# Designing a minibinder for an ImmA/IrrE family metallo-endopeptidase

The target is an ImmA/IrrE family metallo-endopeptidase from Bacteroidota, or possibly one domain of it.

Target sequence: MSFYKANIGYYNKLSETVNELLANAGVMKAPVPIKQIAAMCGANVVGYDFGGEISGVLVVEENKYTIGFNTENSRVRQRFTIAHELGHLKQHVNLNNKNEFFVDRDFIVKFRSDIKYSPKEIAQERQANAFAAAILMPKEFILHEMKDPKYKELHETNIIEELAKVFEVSVPAMTYRLSDLNIYRY

Starting binder: SLKEVARREGRAFSRAQLRIQAKLAKKNGGKEPTRILLKDLSPEDAEELLRTLREAQEAQEAVLRAEAAQ

Modelled complex:
Amino acid sequence: MSFYKANIGYYNKLSETVNELLANAGVMKAPVPIKQIAAMCGANVVGYDFGGEISGVLVVEENKYTIGFNTENSRVRQRFTIAHELGHLKQHVNLNNKNEFFVDRDFIVKFRSDIKYSPKEIAQERQANAFAAAILMPKEFILHEMKDPKYKELHETNIIEELAKVFEVSVPAMTYRLSDLNIYRY
Amino acid sequence: SLKEVARREGRAFSRAQLRIQAKLAKKNGGKEPTRILLKDLSPEDAEELLRTLREAQEAQEAVLRAEAAQ
């Protein structure tokens, strides 16, 4: 992920989009209420018991968006899945196509499995992951949280664990995010 | 129970989705698409996918309504 972070224009626009969503939802601190944000974007967020292989779906009907997550996944994974699908909704779906005024619909059903992707699909999955990381772990929220005196007494590993706990994300996700933001170098 | 119905309907959607994705992969040289566009499906497959998803959604909503009423 960070290896392919060469497009500065994309990441600047991503930051602007995420900051706008957080501000419009009145979100000032972690943990980010991703279900509420998705709902404010017009998505119906629904849990499904998909079994073991599907983590999430995004369904786009004419003017109806559904984000599905797998109820068998952990809460942290469900949160990332919802954010990931919201990323697709915001970045990869044509939300206003006058040509289809009528057009029946652009339905997009996405799956989280070991599917081989085309180069375009790989890029879109990277962008959805980048969106999910940014909205769940906003840079400014991380920097503000790290000013809390409790972090002065912690070793680096314990800092990452405490941040992951506060942001309600996995330790690997927070570790990757901090590296991506150049807060910790590995 | 309502939860058993929701489980059955969610897995019915999963099976329909997997079958349709496999059919699309055969058309696409073995590559499974990450997106299913309903315009790319036969009317029968599109109807099945939407129907199973709708039924799964309704079953899950019934669970949530029953839990909220308690």

All structures and binding effects here are computed rather than measured, so they may be mistaken.

## The binder's loop and strand

Might the binder mutation K31Y be expected to weaken binding?

Result: Yes, far poorer binding is expected. The binder's loop residue K31 has no steady target contact, and the mutant cannot be placed reliably, so contacts offer no explanation. The starting binder remains the baseline until a design improves on it.

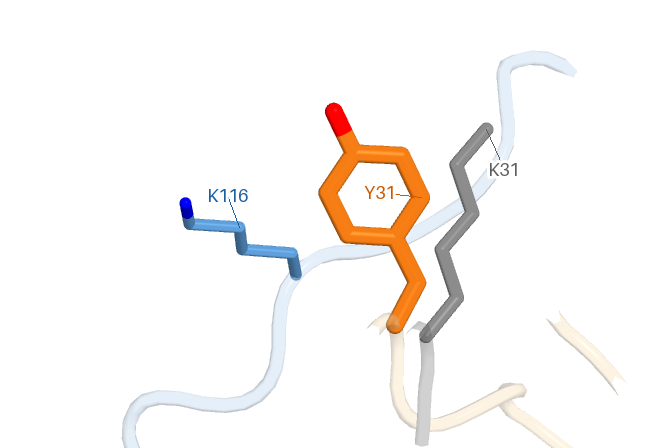
K31Y overlaid on the baseline pose near target K116, with the old side chain gray, the new one orange and the target blue. In every panel, a dashed line is a polar contact in that particular model; the description keeps to bonds found in a majority of the models.

Is R35W predicted to compromise binding?

Result: No, predicted binding is about the same. On the binder's strand, R35 hydrogen-bonds to target Q124 and the H92 backbone. Tryptophan keeps the Q124 bond and rests against target L58, H88, H92 and F102, perhaps offsetting the lost bond. It is not carried forward.

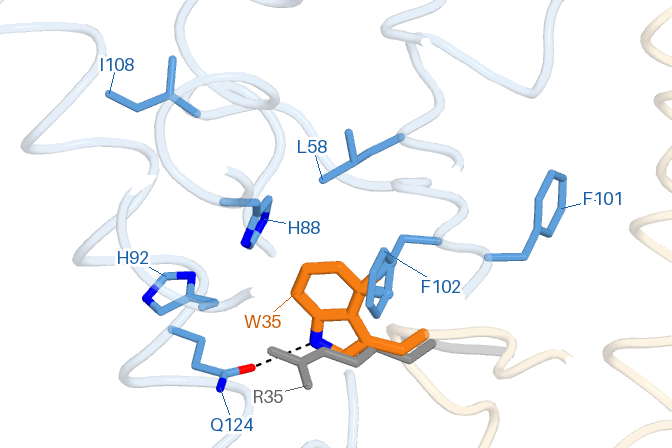
R35W among target residues including L58, H88, H92, F102 and Q124.

## The helices and the strand between them

Does the R7I/Q60H design hold onto the target as well as the baseline?

Result: No, it is predicted to hold less well. Binder R7, in the first helix, forms a salt bridge with target D49, while Q60, in the second, lies against target G47. The new pose is uncertain, but isoleucine cannot form that bridge, which may contribute.

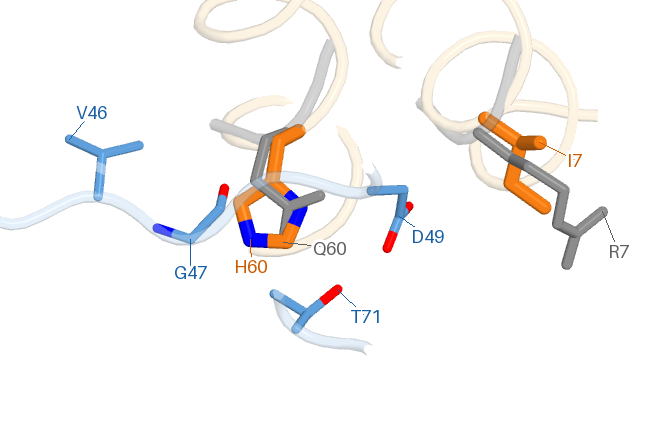
R7I and Q60H with target V46, G47, D49 and T71.

Might Q21L be expected to bind more poorly?

Result: Yes, much poorer binding is expected. Q21, in the binder's first helix, has no lasting target contact, and the mutant has no dependable pose, leaving the cause unclear.

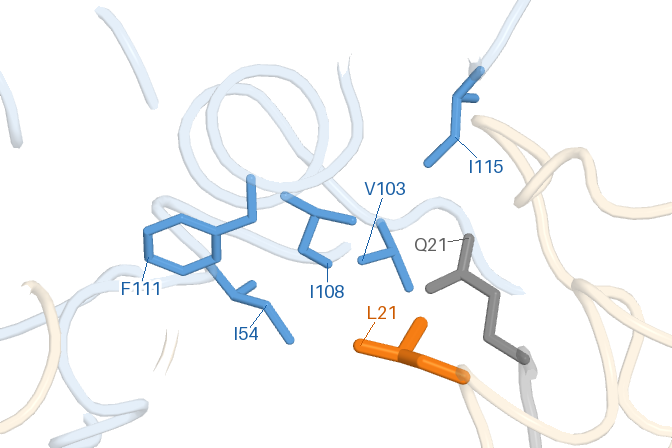
Q21L with target I54, V103, I108, F111 and I115.

Does R54P compromise binding?

Result: Yes, predicted binding falls sharply. Binder R54 makes no steady contact, and the mutant's placement is uncertain. Proline may disrupt the second helix, since it lacks a backbone amide hydrogen.

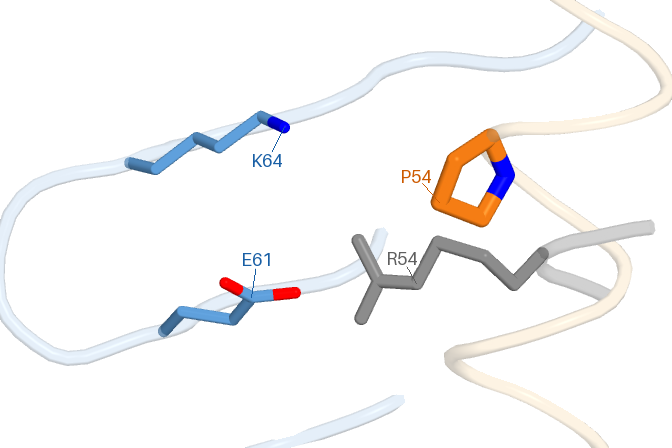
R54P with target E61 and K64.

With L37V, R54E and A56V, does the binder hold on as before?

Result: No, its modelled hold is far weaker. Of these binder residues, only A56 touches the target beforehand, at Y48. Valine might crowd that spot, but without a reliable pose or separate mutants, no single cause stands out.

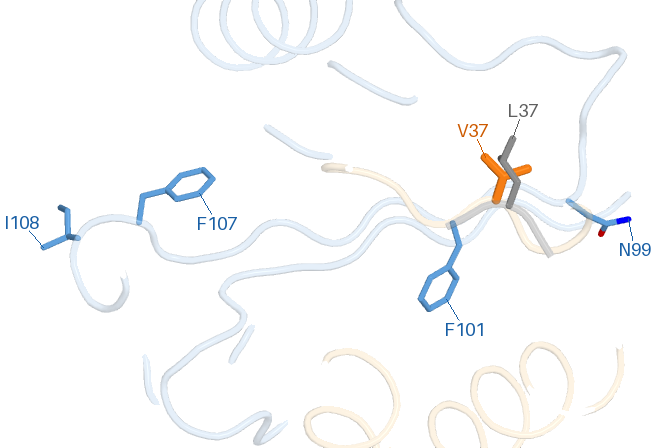
L37V with target N99, F101, F107 and I108.

Should we expect poorer binding from S14F?

Result: Yes, poorer binding is expected. S14, in the binder's first helix, hydrogen-bonds to the backbone of target F50. The mutant's pose is unresolved, but replacing a small hydroxyl with a bulky ring plausibly spoils this contact.

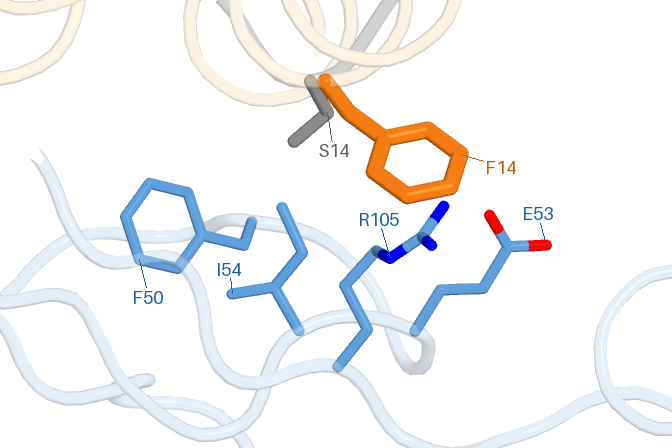
S14F with target F50, E53, I54 and R105.

Is binding compromised by L37I?

Result: No, it is predicted to stay about the same. L37, on the binder's strand, has no steady partner, and the similarly hydrophobic isoleucine only grazes target F101. The baseline is unchanged.

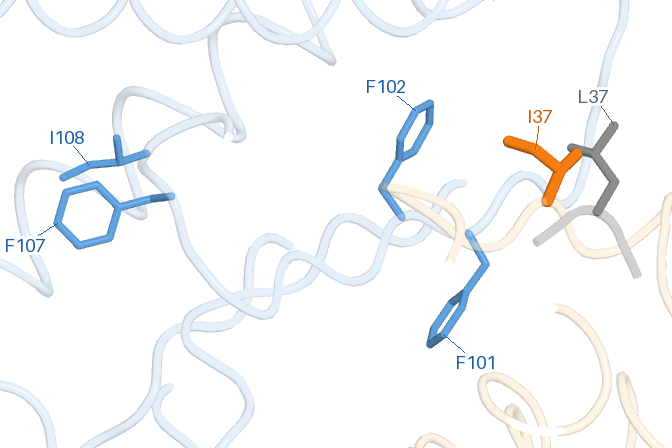
L37I with target F101, F102, F107 and I108.

Does the L50F/Q57I design keep its hold on the target?

Result: No, it is predicted to hold far less well. In the binder's second helix, Q57 rests on target V46 and Y48, while L50 has no regular contact. No trustworthy pose emerges, and either mutation could be responsible.

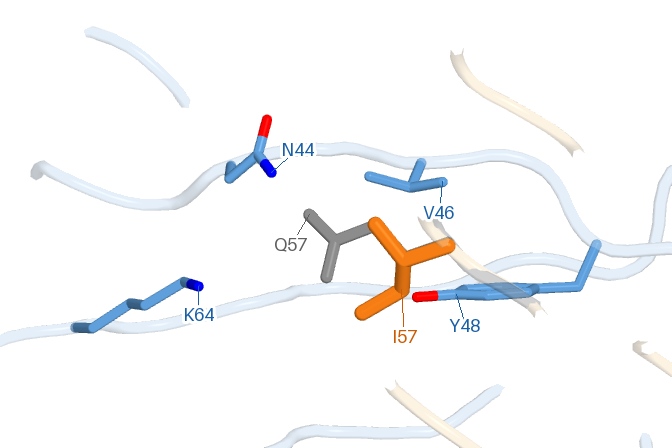
Q57I overlaid on the baseline pose, with target N44, V46, Y48 and K64.

Might R54K with Q60Y be expected to weaken binding?

Result: Yes, weaker binding is expected. Binder position 54 still lacks a steady partner. Tyrosine at 60 keeps the contact with target G47 and adds T71, so the contacts do not explain the decline.

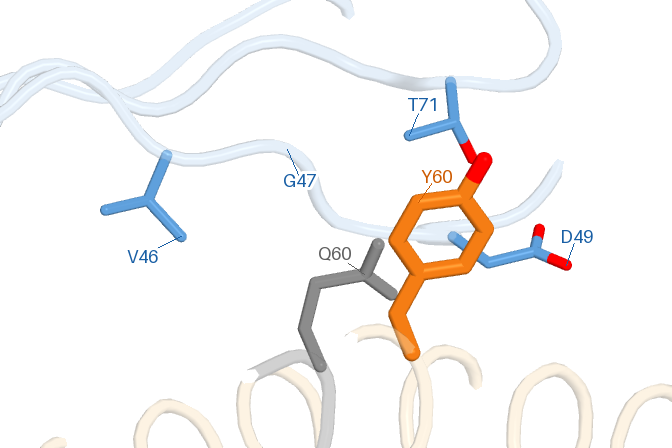
Q60Y with target V46, G47, D49 and T71.

Do L37R and L53W compromise binding?

Result: No, they greatly strengthen predicted binding, and this design becomes the baseline. Binder L53 touches target Y48 and V59, whereas the broader tryptophan also reaches V57, T66 and F101, which probably suits this largely hydrophobic patch. Binder R37 gains a contact with the oppositely charged target E100.

The pose also shifts. Binder R11 gains a backbone hydrogen bond with target D49, binder S14 settles against target F50, and binder Q57 leaves target V46. Neither mutation can be credited alone.

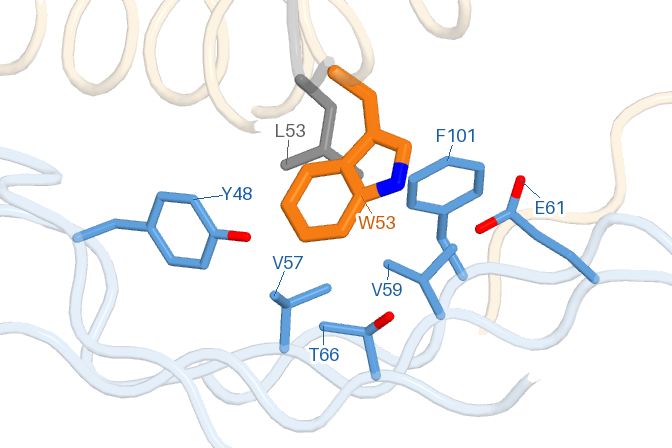
L53W with target Y48, V57, V59, E61, T66 and F101.

## The strand's flanking loops and the helices

With T34I, R37L and Q60N, does the binder still hold on as well?

Result: No, its predicted hold is far weaker. At binder loop position 34, isoleucine keeps the backbone bond with target V103 and the contact with E125, and adds Y117 and E121. Binder L37 still touches target E100, and N60 preserves glutamine's contacts with target G47 and Y48. Losing the positive charge beside E100 may matter, but the contacts give no clear explanation.

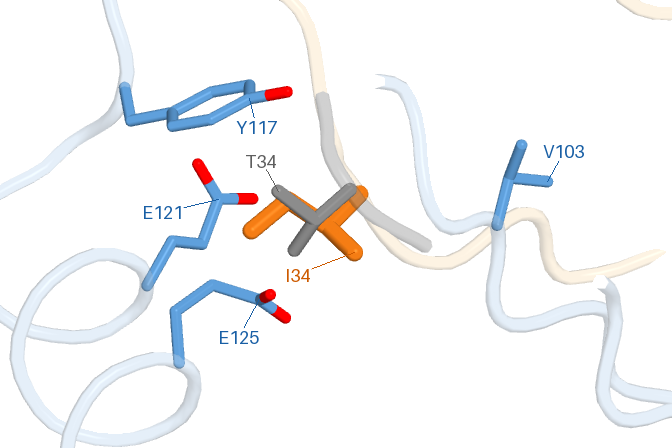
T34I with target V103, Y117, E121 and E125.

Might E9Y be expected to bind more poorly?

Result: Yes, far poorer binding is expected. Neither side chain at this first-helix position steadily touches the target, suggesting an indirect effect. Some contacts form elsewhere, but binder R11 loses its salt bridge to target E72, and binder L18 and T34 part from target R105 and E125, respectively.

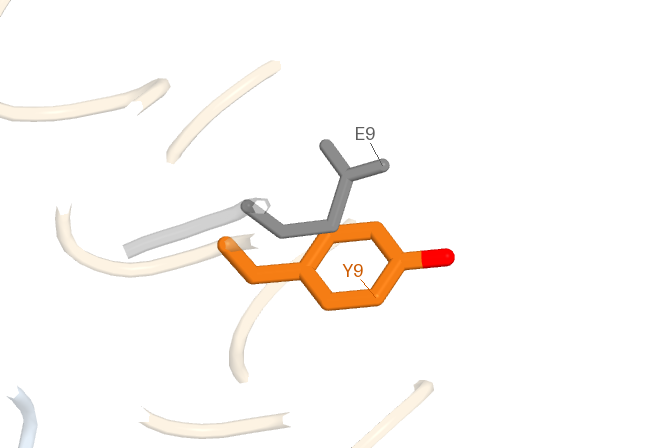
E9Y, with no target residue near enough to draw.

Does L38V compromise binding?

Result: No, it strengthens predicted binding and joins the baseline. This binder loop position keeps its backbone bond and packing with target N99, and valine also meets F101, perhaps because its compact shape fits better. Binder K31, E32 and I36 gain contacts with target S118, I115 and V103, respectively, although binder L18 loses target R105 and binder W53 loses target V57.

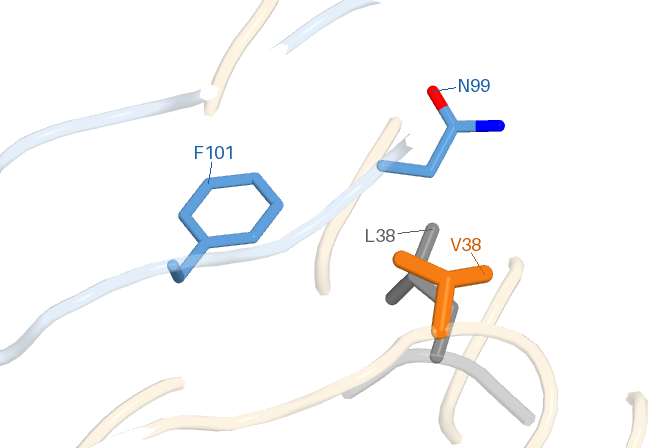
L38V with target N99 and F101.

Does Q57R hold onto the target as well as the baseline?

Result: No, it is expected to hold less well. Binder Q57 only brushes target Y48, K64 and T66. Arginine brings a positive charge near K64, which probably repels it. Binder W53 gains a hydrogen bond to target E61, but binder R11 loses its bridge to target E72.

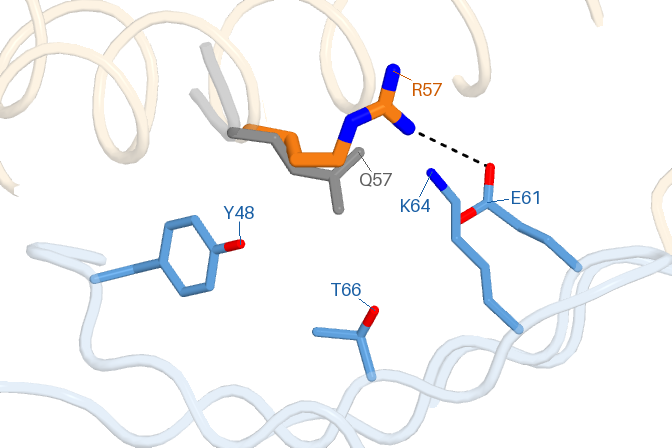
Q57R with target Y48, E61, K64 and T66.

Should we expect poorer binding from R7Q, R35N and R37F together?

Result: Yes, poorer binding is expected. Binder Q7 hydrogen-bonds to target D49 in place of a salt bridge. Binder R35 bridges to target E100 and lies against F102, whereas asparagine merely skims target Q124. Binder position 37 loses E100 too. Reduced charge pairing is a likely cause, though each mutation's share is unknown.

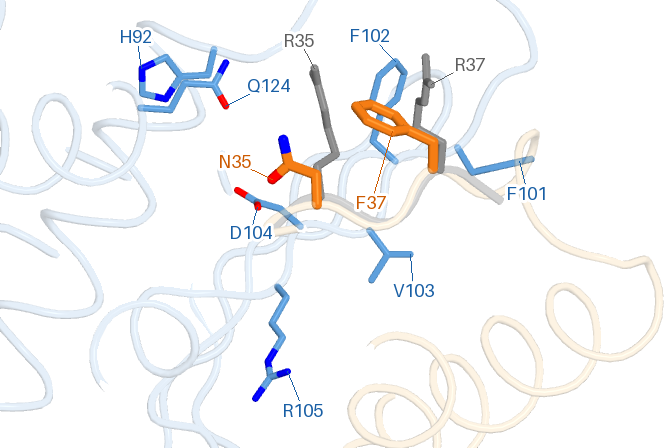
R35N and R37F among target residues including H92, F101, F102 and Q124.

Do Q17L, K31Y and E32L compromise binding?

Result: No, they strengthen predicted binding, and all are kept. In the binder's first helix, L17 extends glutamine's contact with target V103 to the hydrophobic I54 and F101. In the loop, Y31 keeps lysine's contacts with target K116, Y117 and S118. Binder L32 gives up a salt bridge to target R105 but retains its other contacts and adds Y117.

Binder Q21 and G29 gain hydrogen bonds to target R105 and K116, while some packing on target V103 and E100 is lost. Better hydrophobic coverage may explain the gain. K31Y alone is predicted to harm the starting binder, so the shifted pose or its companion mutations may accommodate it here.

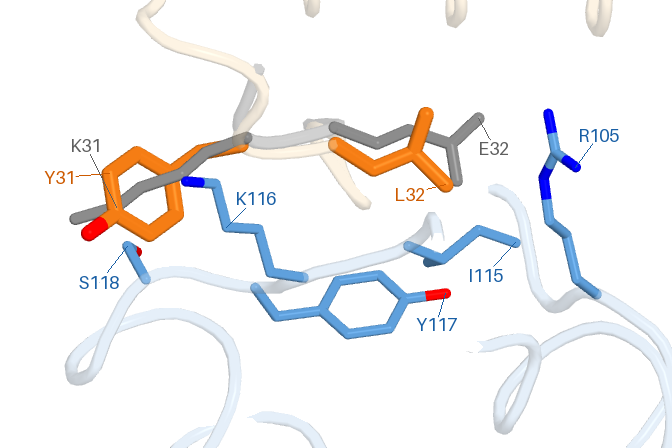
E32L and K31Y with target R105, I115, K116, Y117 and S118.

## The whole interface

The best design carries Q17L, K31Y, E32L, L37R, L38V and L53W. It is predicted to bind far better than the start, with a confidently modelled interface.

Final sequence: SLKEVARREGRAFSRALLRIQAKLAKKNGGYLPTRIRVKDLSPEDAEELLRTWREAQEAQEAVLRAEAAQ

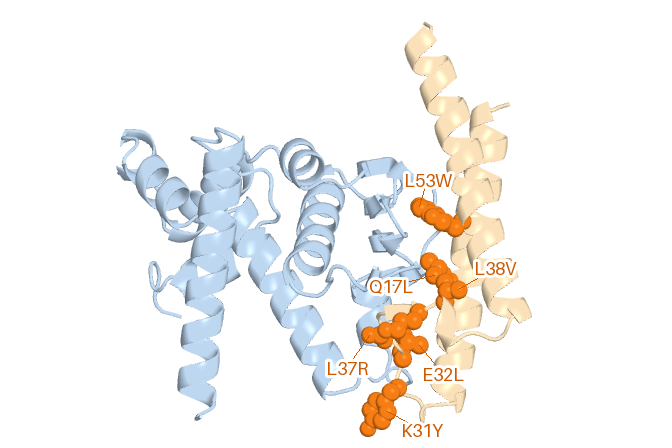
The final complex, with the target pale blue, the binder pale orange and the mutated side chains as orange spheres.

The predictions favor hydrophobic coverage around target F101: a large aromatic at binder 53 that also reaches target Y48 and V59, supported by binder F13, L17, V38, L49 and L50. Backbone hydrogen bonds pair binder 34, 36 and 38 with target V103, F101 and N99, while binder Y31 and L32 cover the target loop from I115 to S118.

They also favor arginines at binder 7, 11, 35 and 37, facing the acidic target D49, E72 and E100. The polar binder S14 and Q60 bond to the target backbone at F50 and G47.

They disfavor removing several of those arginines together, a positive charge near target K64, a bulky ring at binder 14 and proline at binder 54. Even positions without steady contacts can be sensitive, as E9Y and Q21L show, and added contacts alone do not ensure better predicted binding.